Side-chain preferences of a minibinder against a MarR-type helix-turn-helix protein

The target, an HTH marR-type domain-containing protein, had the sequence MDFLLFYDSKKKGDTMTYLEKWFDFNRRQKEIESLLEETIAQQSEQSLTLKEFYLLYYLDLAEEKSLRQIDLPDKLHLSPSAVSRMVARLEAKNCGLLSRMCCHQDRRSSFICLTNDGQKTLASLQKTVEESLEAGLDFLI

The starting design, a minibinder of 65 residues, had the sequence SEEAEELRSMISEVIATGRRVLREIEEVLGDSEEGRELKEEVKLAFFAIYKALLRELLGVLAAEQ

The site was largely helical, with the target's nonpolar L35, A135, F139 and L140 lying among polar residues such as E31, E38, E134 and D138. The binder met it with two helices. All structures and binding outcomes described here came from computation rather than experiment. Each variant carried mutations in the binder and was compared with the baseline, the best design up to that point.

The predicted verdict on L58→A was reduced binding. In the binder's second helix, L58 had rested against target T39, Q42 and Q43, with a backbone hydrogen bond to Q42. The alanine variant could not be placed reliably, so the cause remained uncertain.

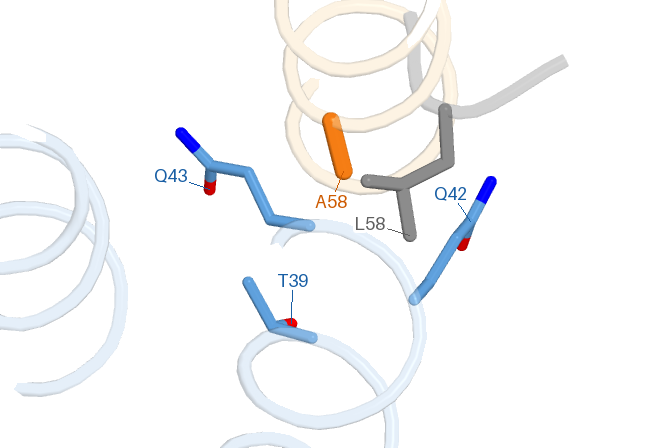
L58→A beside target T39, Q42 and Q43, with the old side chain in gray, the new in orange and target residues in blue. Here and below, any dashes link polar atoms that lie close in one sampled model; the discussion ignores those that don't recur across predictions.

Y50→L was predicted to make a far better binder, and it became the baseline. The tyrosine, midway along the second helix, had touched target L35, S132 and A135 and hydrogen-bonded to S132. Leucine gave up those bonds and lay against target A135 and F139, while binder I15 also reached F139. A compact nonpolar side chain apparently suited this hydrophobic patch better than a long ring with a hydroxyl.

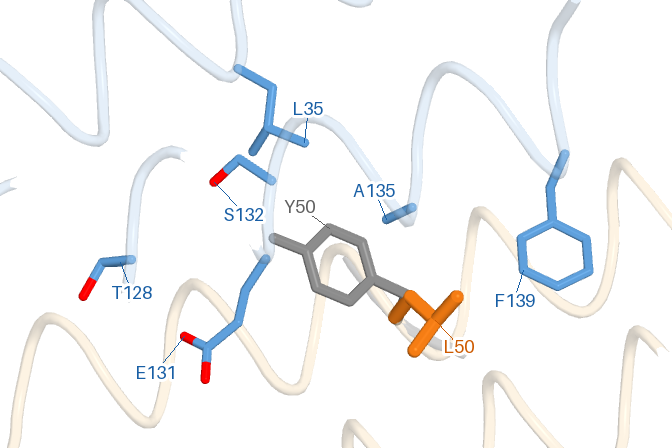
Y50→L with target L35, S132, A135 and F139.

The E40→H change hurt predicted binding. E40, early in the second helix, had formed a salt bridge with target R28, which histidine only grazed. Losing the complementary negative charge was the likely cost.

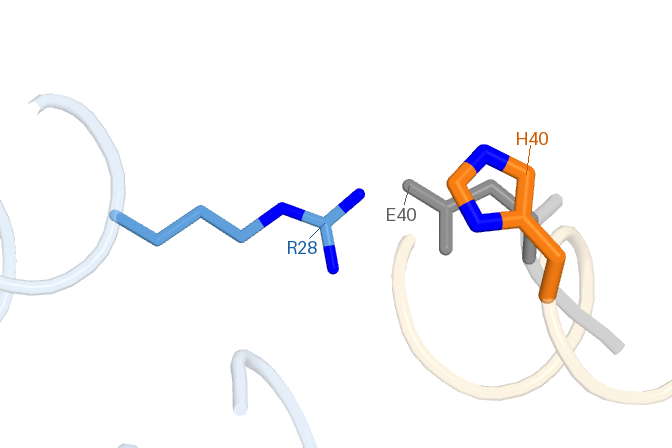
E40→H with target R28.

With R19→H, the modelled interaction was essentially unaffected, and the baseline stood. From the first helix, arginine had formed salt bridges with target E134 and D138. Histidine instead hydrogen-bonded to D138 and leaned on D138 and F139, which may have made up for the lost charge pairing.

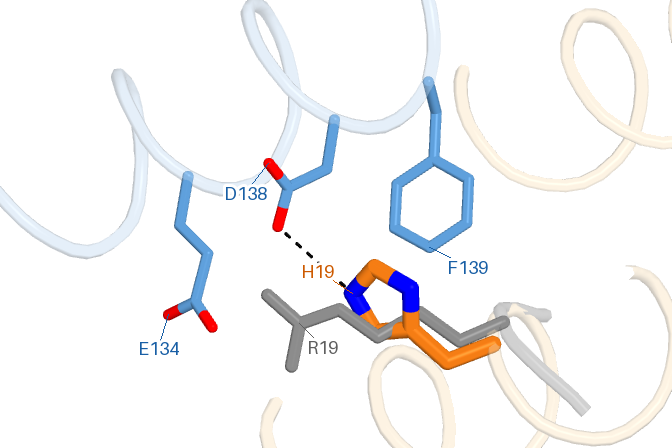
R19→H with target E134, D138 and F139.

The F47→R variant was predicted to bind far worse than the baseline. F47, in the second helix, had covered target E31, L35, A135, G136 and L140. No dependable pose emerged with arginine, plausibly because its charge would have been buried against a mostly nonpolar surface.

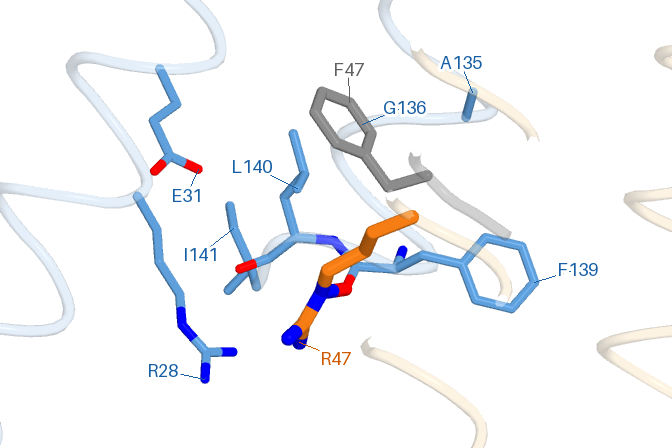
F47→R with target E31, A135, G136, F139 and L140.

For R19→Q + L50→N, the computed verdict was greatly reduced binding, without a trustworthy pose. Glutamine could not keep the salt bridges to target E134 and D138, and asparagine put a polar amide where leucine had met A135 and F139. The earlier tolerance of histidine at 19 cast suspicion on position 50, but neither mutation was tested alone.

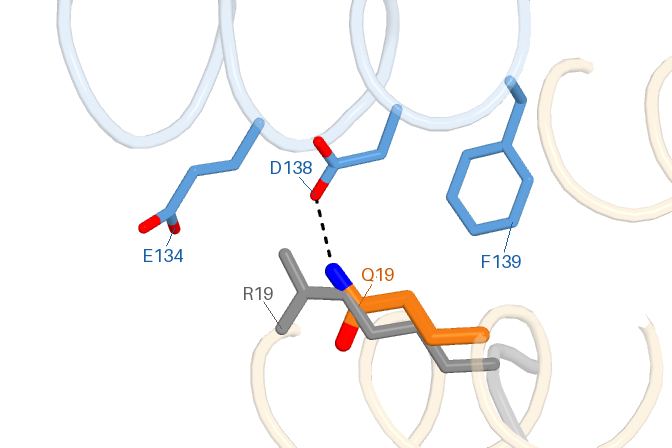
R19→Q with target E134, D138 and F139.

L22→F + A62→G was expected to leave a poorer binder. Phenylalanine in the first helix touched target F139 as leucine had, and glycine, late in the second, skimmed target Q43 as alanine had. These contacts did not explain the decline, although a crowded ring or a helix loosened by glycine could have contributed.

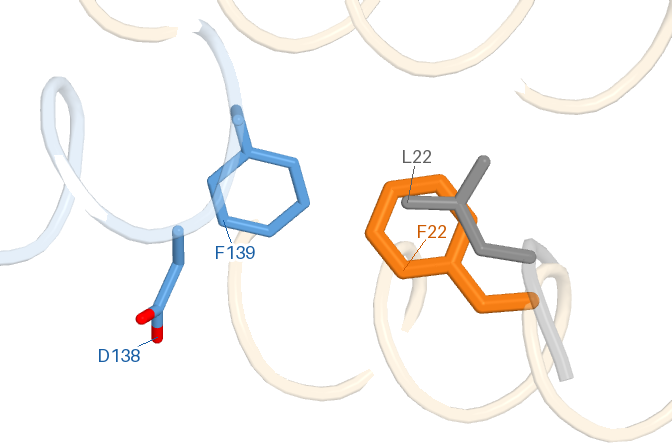
L22→F with target D138 and F139.

L58→A, now made alongside L50, helped predicted binding and was carried forward. Alanine kept contact with target T39 and Q42 but released E38 and Q43. Meanwhile binder K51 settled against target L35, A62 against Q43 and Q65 against E45. The smaller side chain may have let the helix sit closer, though its opposite effect in the starting design showed that the benefit depended on context.

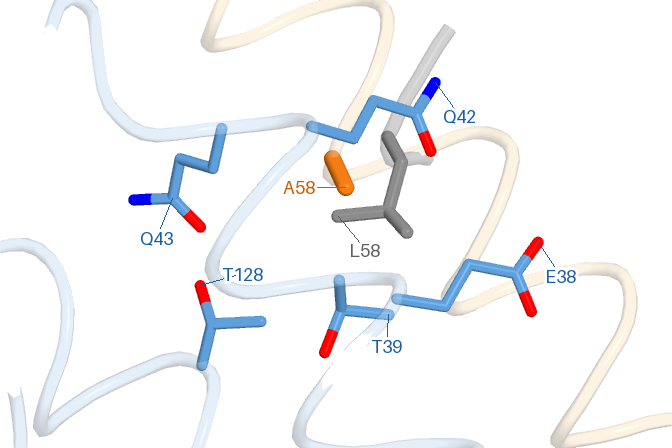
L58→A with target E38, T39, Q42 and Q43.

The modelled interaction suffered badly with R8→M. Near the start of the first helix, R8 had lain against target K127 and E131, forming a salt bridge with the latter. Methionine offered length without charge, and the variant had no convincing pose, suggesting that the ion pair helped anchor this helix.

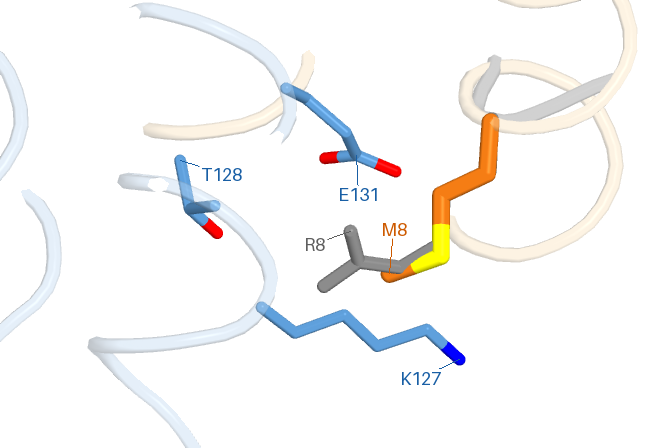
R8→M, laid onto the earlier design's pose, with target K127, T128 and E131.

The A62→V variant was a far worse predicted binder than the baseline. Alanine had touched target Q43, and valine reached Q42 as well. However, binder A58 lost its contact with target T39, Q65 with E45 and R19 with E134. The branched side chain may have wedged the helix end away from the target.

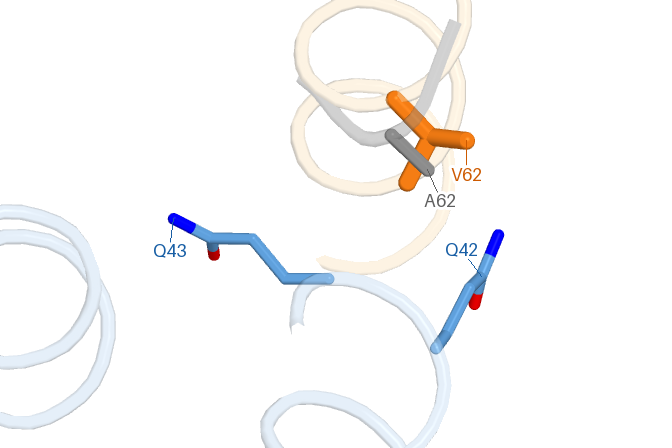
A62→V with target Q42 and Q43.

The prediction for K51→Y was sharply reduced binding, and no reliable pose was found. K51, in the second helix, had both paired with target E31 and lain across L35. A rigid, neutral ring probably could not replace lysine's combination of a flexible nonpolar stem and a charged tip.

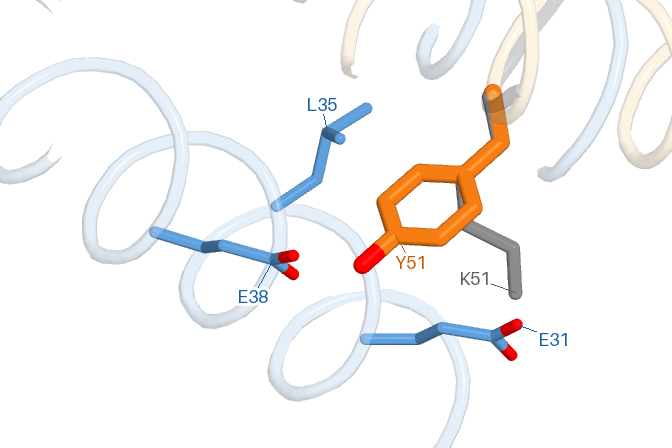
K51→Y, laid onto the earlier design's pose, with target E31, L35 and E38.

F46→Y + R55→Y, both in the second helix, left predicted binding about the same and was not kept. Y46 touched target F139 as phenylalanine had. Y55 exchanged arginine's salt bridge with target E38 for a hydrogen bond and spread onto L35 and T39, while binder L54 replaced K51 against L35. Gains and losses may have balanced, within or between the two mutations.

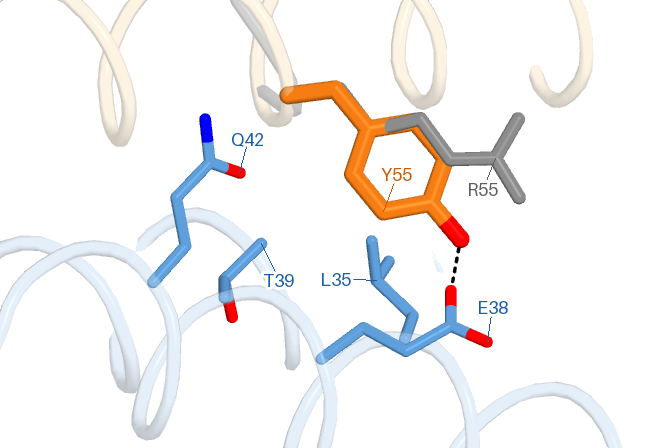
R55→Y with target L35, E38, T39 and Q42.

The G18→N change severely hurt predicted binding. This first-helix glycine had scarcely touched target F139, and asparagine only brushed D138. Yet binder I15, L22 and K43 all lost their hold on F139, and new contacts elsewhere did not compensate. Glycine had probably left the room needed for its neighbours to close around that ring.

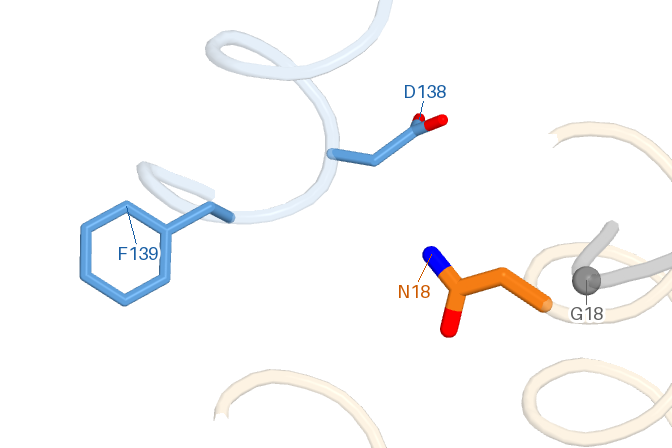
G18→N with target D138 and F139.

The computed interaction also suffered greatly with L54→R. The second-helix leucine had lain against target E131 and S132. Although arginine might in principle have paired with E131, the variant gave no credible pose, perhaps because the space was too confined for a long, charged side chain.

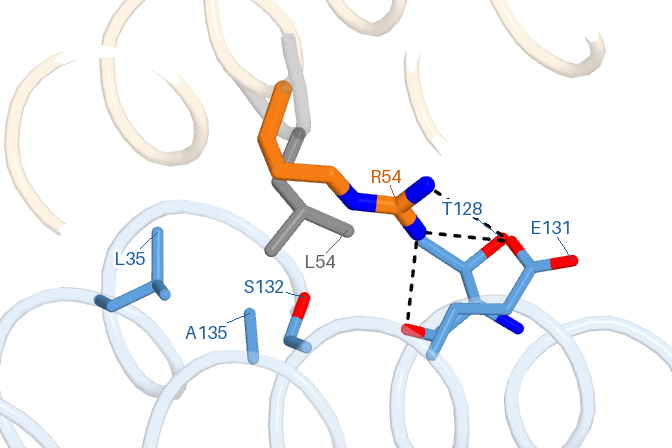
L54→R with target L35, E131, S132 and A135.

The Q65→Y variant was predicted to bind less well than the baseline. The binder's terminal glutamine had hydrogen-bonded to the backbone of target Q43 and E45. Tyrosine still touched E45 but lost these bonds, which likely explained the decline, and binder A62 shifted from target Q43 to Q42.

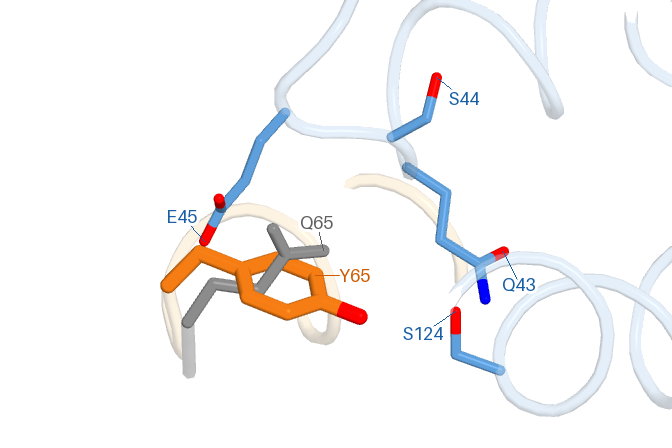
Q65→Y with target Q43, S44 and E45.

The modelled verdict on L50→G was much weaker binding. Leucine had covered target A135 and F139, whereas glycine made no consistent contact, and binder R19 and A62 also lost contacts. Removing the side chain presumably left a cavity and made the helix less stable.

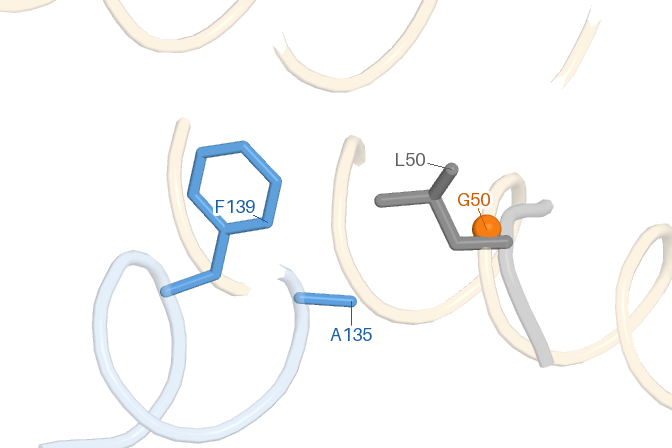
L50→G with target A135 and F139.

F47→W + A58→V was predicted to give a better binder, and both mutations were kept. Tryptophan retained phenylalanine's contacts with target E31, L35, A135, G136 and L140, extended to F139 and added a hydrogen bond to E31. Valine touched target T39 and Q42 as alanine had, while binder A62 and Q65 came away from Q43 and E45, respectively. The larger ring with its NH donor offered a plausible explanation, but the two contributions could not be separated.

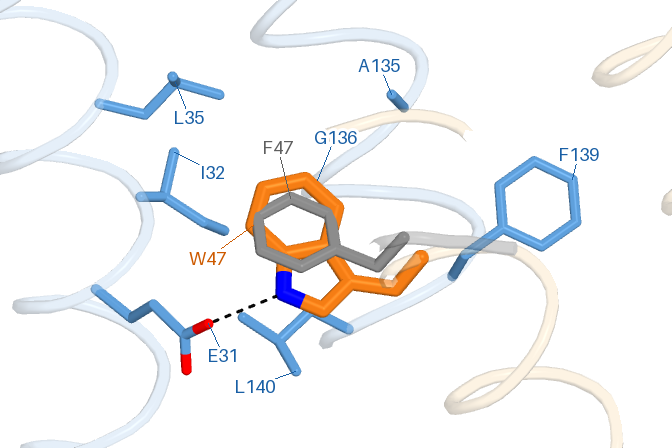
F47→W with target E31, L35, A135, G136, F139 and L140.

The best design overall therefore differed from the start by F47→W + Y50→L + L58→V. It was predicted to bind far better than the starting design, through a confidently modelled interface.

Its sequence was SEEAEELRSMISEVIATGRRVLREIEEVLGDSEEGRELKEEVKLAFWAILKALLRELVGVLAAEQ

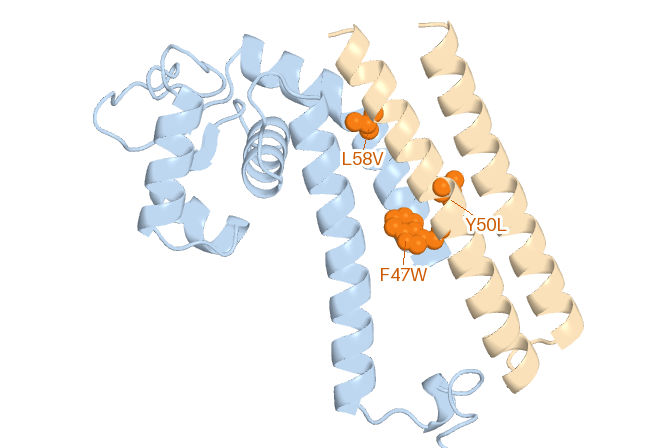
The final complex, with the target in pale blue, the binder in pale orange and side chains that differ from the start as orange spheres.

Taken together, the predictions favored a nonpolar core over target L35, A135, F139 and L140, built from a large aromatic at binder position 47 and leucine at 50. Binder I15, L22, K43 and F46 surrounded target F139, with glycine at 18 apparently leaving them room, and leucine was preferred to arginine at 54. Around this core, the predictions favored complementary charges, namely binder R8 for target E131, E40 for R28 and K51 for E31. The salt bridges from binder positions 19 and 55 seemed more replaceable, at least by side chains that still hydrogen-bonded.

Near target T39, Q42 and Q43, the predictions favored a small side chain at binder position 58 once L50 was present, alanine at 62 and a hydrogen-bonding glutamine at 65. They argued against putting charge into the core, emptying position 50, removing the charges at 8, 40 or 51, and adding bulk at 18 or 62.